Designing a minibinder for an NfeD-like C-terminal domain-containing protein

Target sequence: MTPLIRYSLLQLPGLLLIASLGWWAWSSGWVSAGTAVALFLVWLLKDALLYPLYRPALERQVPCGGQALVGRHATVITALHPVGRVRVDGESWRARSAHGEPVPAGRGVRVIDAEGLTLTVEPID

Starting binder: PPPSEREKKEKERYEENLKKAKEGLERLKEIAKILEKALQNVGDNPELKIIIAALYVDMKRNILIMQELINA

Predicted starting complex, target first:
């Protein structure tokens, strides 16, 4: 999912709330139409200006020492069906089951390979 | 070996992005302070006060969101 889509989802509830509040305040006679429009436009400008500040955080990946993690043990955080997340050394990593098998959360696994920031794991028997 | 160099570059990029994200958080805090001062100095215009207050509250929300993204 792109950083722009993630950012939009984070800001969407606020945008909907302020649009609704502004419309209601205008219809009730509490504010002028100009004020309601100005508030909405300032809110859109705010969201556009804040995106560059969020982008590095949304693009941040856990350090790519994934190959250095080969051979280590991990605990499944989000069930692998066949992709989920595991915890290695206290950090969350995206992981895939080695043979496509489902692996429930809480199961112990071993890292057998890494491709970029995605680990390939197998259950410990 | 080549895989080790790629891993080092990816770690440097991750650390650079984290640094940029922390700088962004500080800028959000600075903006919130500016909005707080503006709210204290807005005269008797209730419509302007409402706009500034709404922006201030949303900026506080964005600070919390950004902190969670950094710590994730």
């Amino acid at each position: 999912m792109t950083p722009l889509i993630r950012y939009s989802l984070l800001q969407l509830p606020g945008l909907l709330l302020i649009a609704s509040l502004g419309w209601w305040a205008w219809s009730s006679g509490w504010v002028s139409a100009g004020t309601a429009v100005a508030l909405f436009l300032v809110w859109l400008l705010k969201d556009a200006l804040l995106y560059p500040l969020y982008r590095p955080a949304l693009e941040r990946q856990v350090p790519c020492g994934g190959q250095a993690l080969v051979g280590r043990h991990a605990t499944v955080i989000t069930a692998l069906h066949p992709v989920g997340r595991v915890r290695v050394d206290g950090e969350s990593w995206r992981a895939r089951s080695a043979h496509g098998e489902p692996v429930p959360a809480g199961r112990g696994v071993r890292v057998i390979d890494a491709e970029g920031l995605t680990l390939t794991v197998e259950p410990i028997d | 070996p080549p895989p080790s160099e790629r891993e080092k570059k990816e770690k440097e990029r991750y650390e650079e992005n984290l640094k940029k994200a922390k700088e962004g958080l500080e800028r959000l805090k600075e903006i919130a302070k500016i909005l707080e001062k503006a709210l204290q100095n807005v005269g008797d215009n209730p419509e302007l006060k409402i706009i500034i207050a709404a922006l201030y509250v949303d900026m506080k929300r964005n600070i919390l969101i950004m902190q969670e993204l950094i710590n994730a």

All structures and binding outcomes here are predictions from computed target–binder complexes, not measurements.

1. With binder leucine 18 changed to phenylalanine, leucine 55 to arginine and arginine 61 to phenylalanine, the predicted hold on the target is weaker. Neither this design nor the start docks reliably, so contacts cannot say why. The start remains the incumbent, or best design so far.

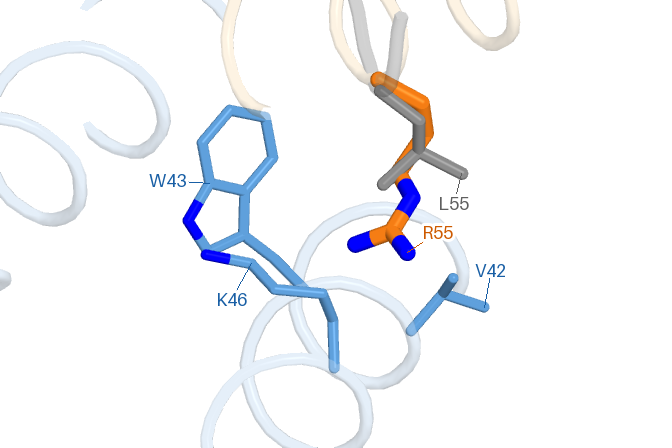
Leucine 55 to arginine (old side chain gray, new orange), with target Val42, Trp43 and Lys46 in blue. Here and below, any dashes link polar atoms that lie close in one sampled model; the description keeps to bonds found in a majority of the models.

2. Modelling asparagine 17 to glutamine, isoleucine 65 to alanine and leucine 69 to phenylalanine suggests poorer binding. Again, there is no dependable placement to interpret.

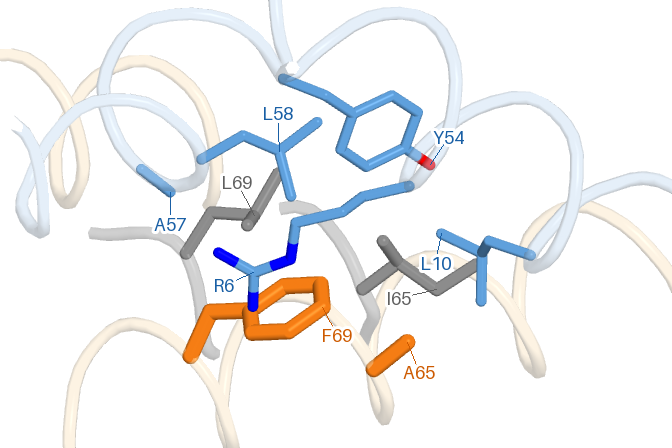
Leucine 69 to phenylalanine and isoleucine 65 to alanine, with target Leu10 and Tyr54.

3. The design with proline 1 to glycine, glycine 24 to asparagine and valine 57 to alanine shows far better predicted binding and becomes the incumbent. A defined interface appears: binder Asn24 rests against target Leu53 and hydrogen-bonds to its backbone, Gly1 grazes target Ser92, and binder Ala57 makes no lasting contact. Replacing a mid-helix glycine may also steady the first helix, but no single change can take the credit.

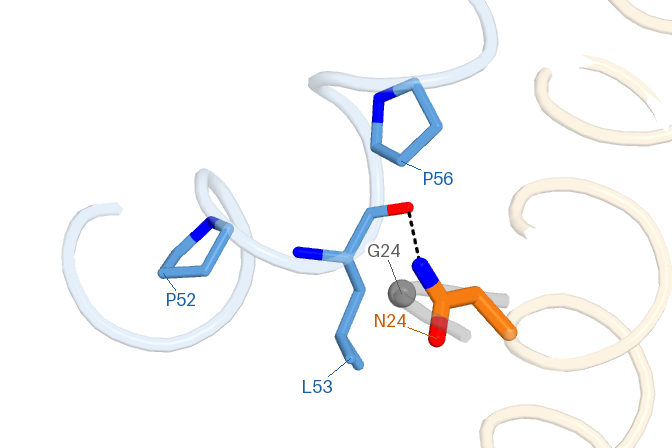
Glycine 24 to asparagine, with target Pro52, Leu53 and Pro56.

4. If the binder takes on alanine 21 to glutamate, its predicted engagement is about the same, so alanine stays. Glu21 adds a salt bridge to target Arg60 and a hydrogen bond to the backbone of target Ala57. However, binder Asn17 and Ala72 lose contacts with that arginine, which may cancel the gain.

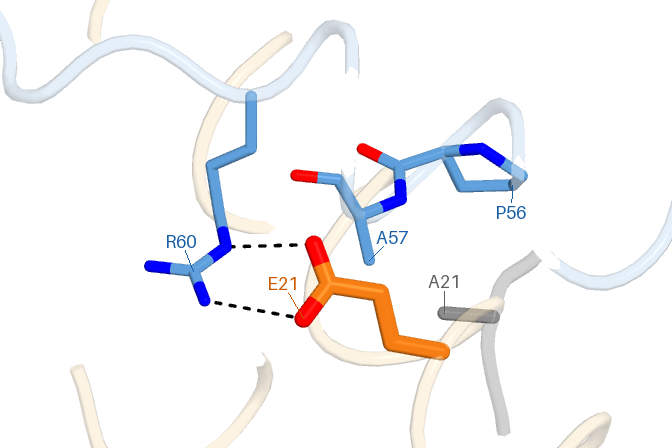
Alanine 21 to glutamate, with target Pro56, Ala57 and Arg60.

5. If tyrosine 14 goes to glutamate, asparagine 62 to arginine and leucine 69 to phenylalanine, the binder is expected to bind far worse. Previously, Tyr14 hydrogen-bonded to target Arg60, Asn62 bonded to target Gln11 and Tyr54, and Leu69 sat among target Leu10, Tyr54, Ala57 and Leu58. With these sites altered together, reliable docking disappears.

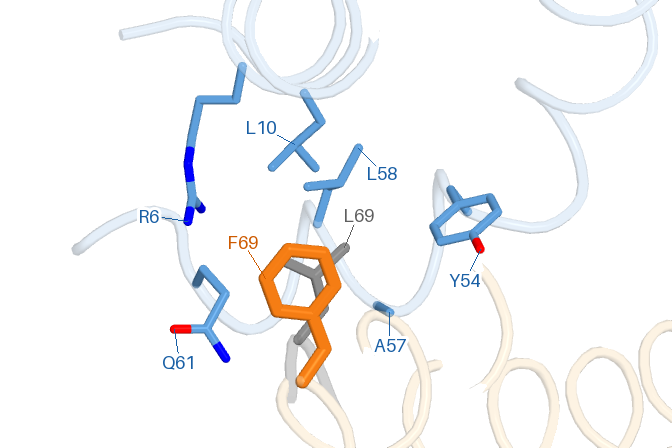
Leucine 69 to phenylalanine, with target Leu10, Tyr54 and Leu58.

6. The form with asparagine 17 to aspartate, alanine 21 to lysine and leucine 55 to methionine is predicted to perform worse than the incumbent. The binder shifts: position 17 leaves target Pro56 and Arg60, and binder Tyr14 loses its hydrogen bond to that arginine. Lys21 and Met55 keep their predecessors' partners, so the cost may lie around target Arg60.

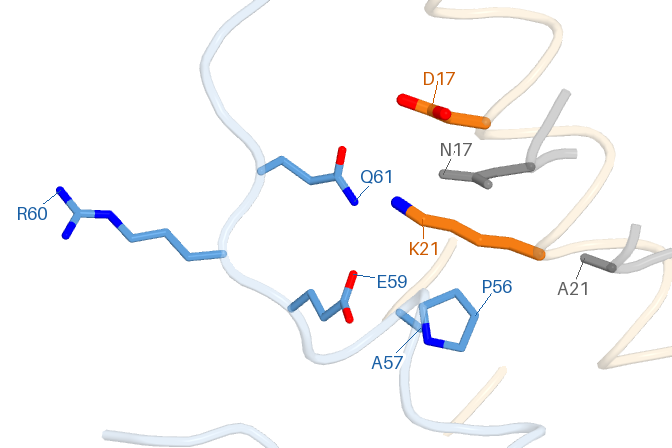
Alanine 21 to lysine and asparagine 17 to aspartate, with target Pro56 and Arg60.

7. With leucine 55 to arginine alone, the modelled hold is far weaker. Leu55 lay against target Trp43, and the arginine design finds no settled position. A long, charged side chain probably suits this aromatic surface poorly, and nearby target Lys46 may repel it.

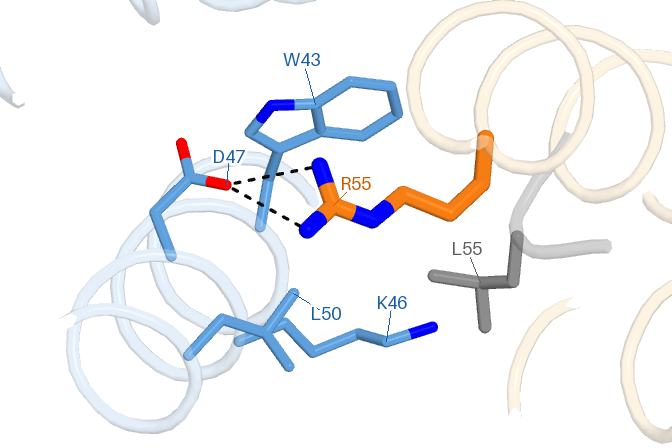
Leucine 55 to arginine, with target Trp43, Lys46 and Asp47.

8. Modelling glutamate 10 to tryptophan, tyrosine 14 to glutamate and asparagine 24 to leucine suggests far poorer binding. Trp10 reaches target Cys64 and Leu117, and Glu14 forms a salt bridge with target Arg60. However, Leu24's side chain cannot hydrogen-bond to the backbone of target Leu53, and binder Asn17 and Ala21 lose some packing. These losses may outweigh the gains.

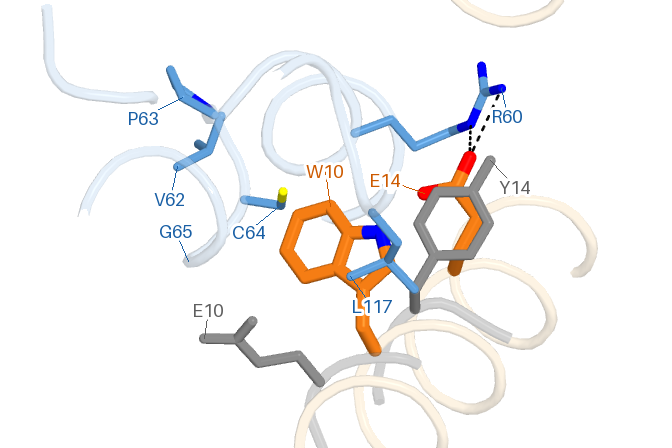
Glutamate 10 to tryptophan and tyrosine 14 to glutamate, with target Arg60, Cys64 and Leu117.

9. The leucine 69 to tyrosine design shows poorer predicted binding. The ring picks up target Arg6 but gives up target Tyr54, and binder Glu7 and Asn17 lose packing too. This largely hydrophobic patch seems to fit leucine better than a bulkier, more polar aromatic.

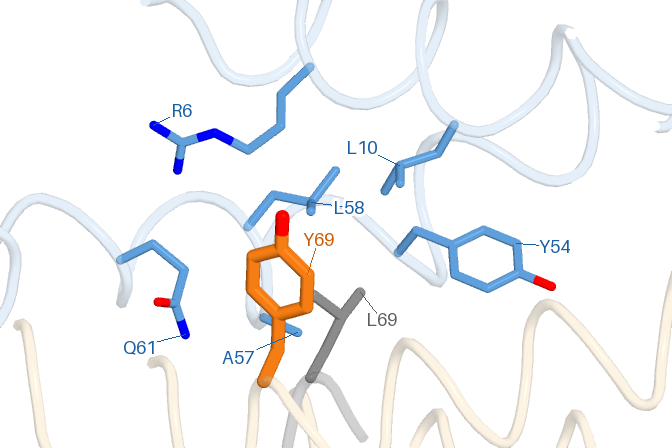
Leucine 69 to tyrosine, with target Arg6, Leu10 and Tyr54.

10. If the binder takes on proline 2 to glutamine, engagement is expected to be impaired. Pro2 only brushed target Glu91 and Ser92, and Gln2 has no steady partner. Contacts with target Trp93, Pro56 and Arg60 drop out elsewhere. The local contacts explain little, though proline's rigidity might matter.

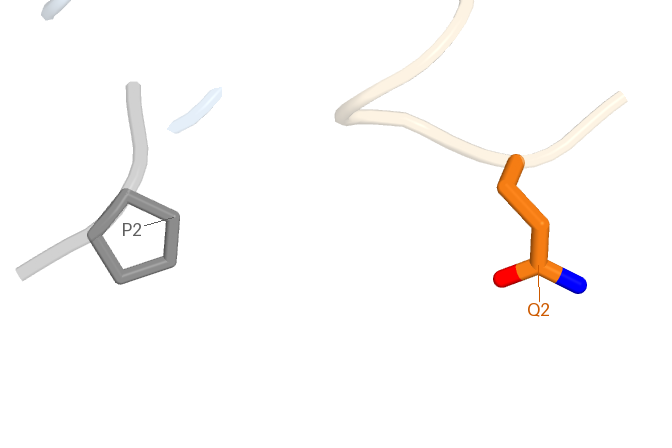
Proline 2 to glutamine, with the old binder overlaid on the new pose and no target residue close enough to draw.

11. If isoleucine 65 goes to methionine, the binder is predicted to bind better, making this the incumbent. Both side chains touch target Leu10 and Tyr54, so new partners do not explain the gain. Flexible, unbranched methionine may fit them more comfortably, and it generally suits a helix better.

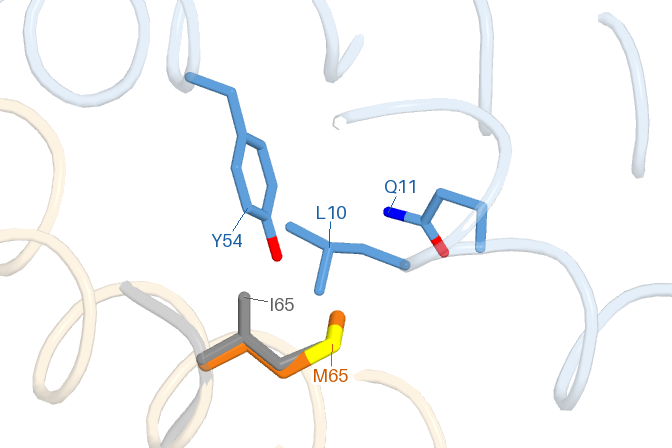
Isoleucine 65 to methionine, with target Leu10 and Tyr54 and the old binder overlaid on the new pose.

12. The form with arginine 13 to lysine, asparagine 24 to isoleucine and glutamate 47 to aspartate performs far worse than the incumbent in the predictions, and no longer docks convincingly. Binder Arg13 had no stable contact and Glu47 only skimmed target Trp30 and Val31. Suspicion therefore falls on losing Asn24's bond to the backbone of target Leu53, although that change is not isolated.

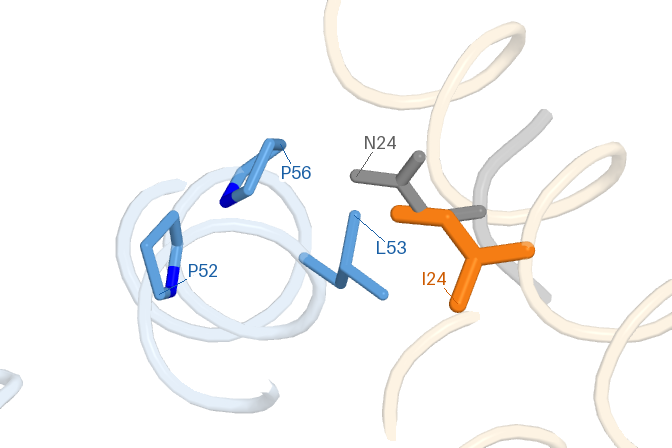
Asparagine 24 to isoleucine, with target Pro52, Leu53 and Pro56.

13. With arginine 61 to threonine, the computed hold is essentially unchanged, and arginine stays. Arg61 hydrogen-bonds to target Gln11 and the backbone of target Leu10, whereas threonine makes no persistent contact. Those bonds apparently add little, perhaps because ordering and desolvating arginine is costly.

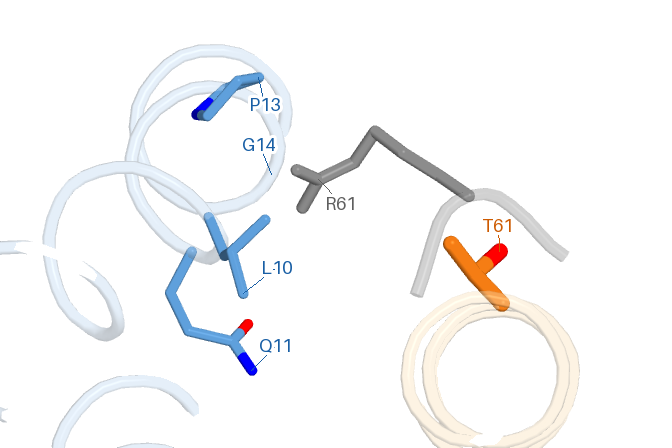
Arginine 61 to threonine, with target Leu10 and Gln11.

14. Modelling glutamate 10 to tyrosine, lysine 33 to glutamate and isoleucine 50 to phenylalanine suggests better binding, and all three pass into the incumbent. Where Glu10 hardly reached target Pro63, Tyr10 lies against target Cys64, Gly65 and Trp93. Phe50 keeps target Trp30 and adds Leu39, while binder Glu33 stays off the interface. Binder Glu7 gains a salt bridge to target Arg85, though binder Tyr14 sheds some packing. Broader aromatic contact plausibly helps, but the contributions cannot be separated.

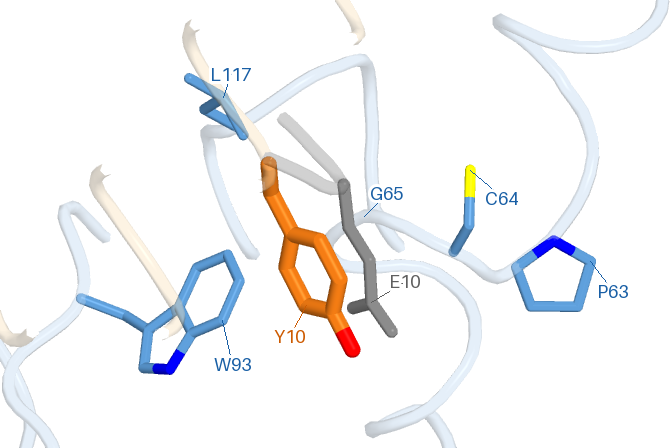
Glutamate 10 to tyrosine, with target Cys64, Gly65 and Trp93.

15. The design with tyrosine 14 to glutamate, asparagine 62 to histidine and glutamine 67 to lysine shows far poorer predicted binding. Glu14 swaps a hydrogen bond to target Arg60 for a salt bridge, and His62 trades target Gln11 for Lys46, Asp47 and Leu50. Position 67 remains out of contact, while binder Lys11 and Met59 lose packing. The new polar pairings seem to be poor replacements.

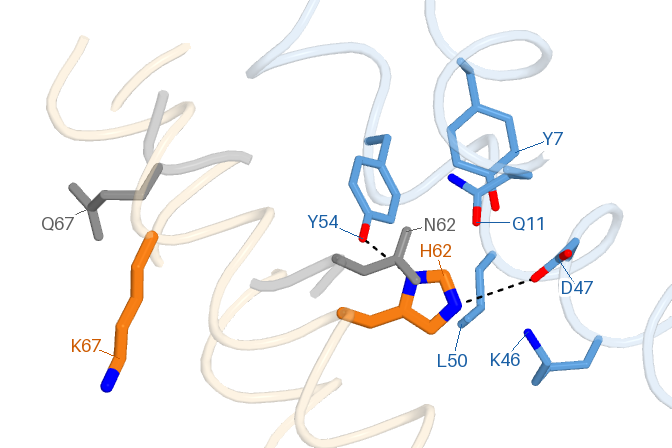
Asparagine 62 to histidine and glutamine 67 to lysine, with target Gln11, Lys46, Asp47 and Tyr54.

16. If the binder takes on tyrosine 14 to glutamine, predicted engagement is roughly preserved, and tyrosine stays. Gln14 still leans on target Arg60 without hydrogen-bonding to it, so neither that bond nor the ring appears essential.

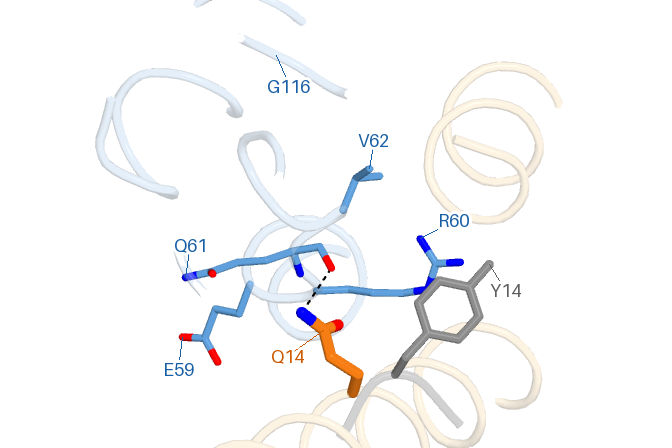
Tyrosine 14 to glutamine, with target Glu59, Arg60 and Gln61.

17. If lysine 11 goes to leucine, asparagine 62 to histidine and methionine 65 to isoleucine, the binder is expected to bind far worse. Leu11 keeps contact with target Leu117, but His62 again abandons target Gln11, and Tyr10 loses target Cys64. Ile65 touches target Leu10 and Tyr54, yet it reverses the favorable change of design 11. Several penalties may be adding up.

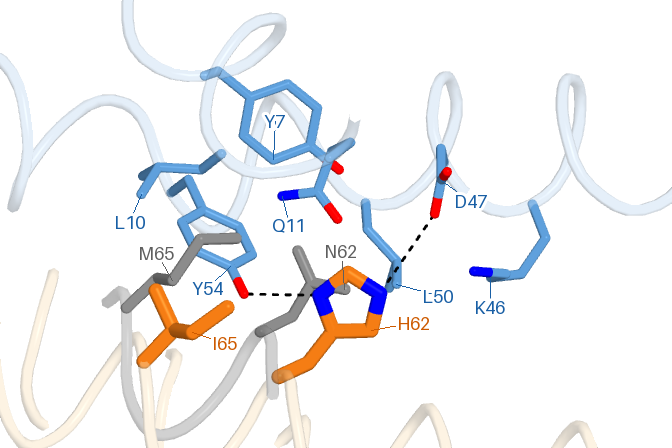
Asparagine 62 to histidine and methionine 65 to isoleucine, with target Leu10, Gln11 and Tyr54.

18. The form with only asparagine 62 to histidine is predicted to perform worse than the incumbent. His62 keeps the bonds to target Tyr54 and adds packing against target Leu50, but loses the hydrogen bond to target Gln11. Asparagine's compact amide seems better sized to bridge Gln11 and Tyr54. The drop is smaller than in designs 15 and 17, suggesting their other changes also hurt.

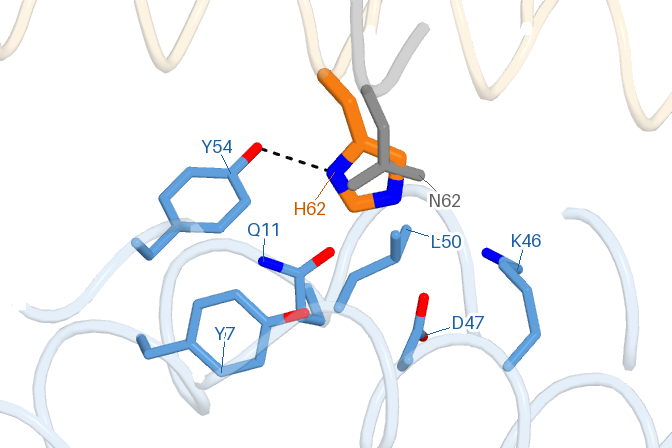
Asparagine 62 to histidine, with target Gln11, Leu50 and Tyr54.

19. With lysine 20 to glutamate, the modelled hold is about the same, and lysine stays. Either side chain rests against target Pro56, so the contact probably depends on its aliphatic stem more than its charge.

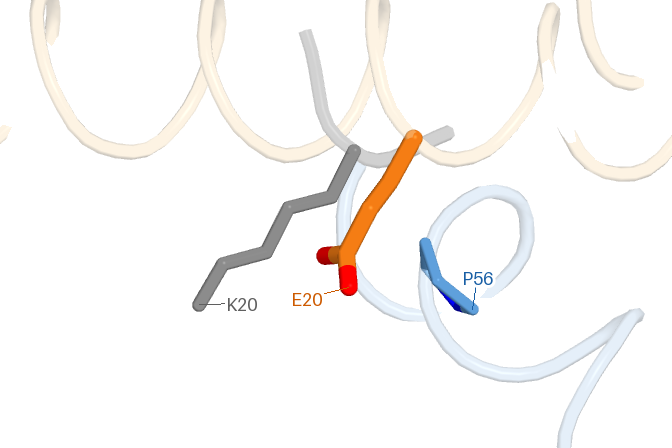
Lysine 20 to glutamate, with target Pro56.

Design 14 is the best overall, with a confidently modelled interface and far better predicted binding than the start. It carries proline 1 to glycine, glutamate 10 to tyrosine, glycine 24 to asparagine, lysine 33 to glutamate, isoleucine 50 to phenylalanine, valine 57 to alanine and isoleucine 65 to methionine.

Final binder: GPPSEREKKYKERYEENLKKAKENLERLKEIAEILEKALQNVGDNPELKFIIAALYADMKRNILMMQELINA

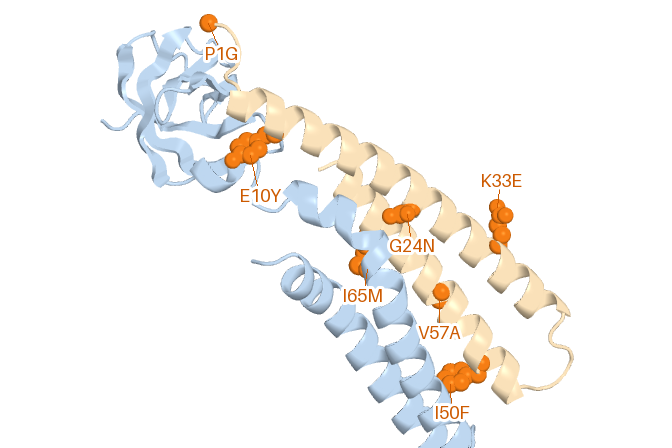
The final complex, with the target pale blue, the binder pale orange and side chains that differ from the start as orange spheres.

Against this target, the predictions favor a hydrophobic face along the binder's second helix: Leu55 on target Val42 and Trp43, Met65 on target Leu10, and Leu69 on target Tyr54, Ala57 and Leu58. Within that face, they favor a small amide, Asn62, linking target Gln11 and Tyr54. Combined changes also support, less directly, Asn24 bonding to the backbone of target Leu53, Tyr10 against target Trp93, and Phe50 against target Trp30 and Leu39. The binder tolerates glutamine at 14, glutamate at 20 or 21, and threonine at 61.

The predictions disfavor arginine at binder position 55, histidine at 62, tyrosine at 69 and glutamine in place of Pro2. Glutamate at 14 and leucine or isoleucine at 24 are also suspect, since they appear only in far poorer designs, though always with other changes. Overall, the models favor preserving snug packing and well-placed amide hydrogen bonds over adding salt bridges to target Arg60.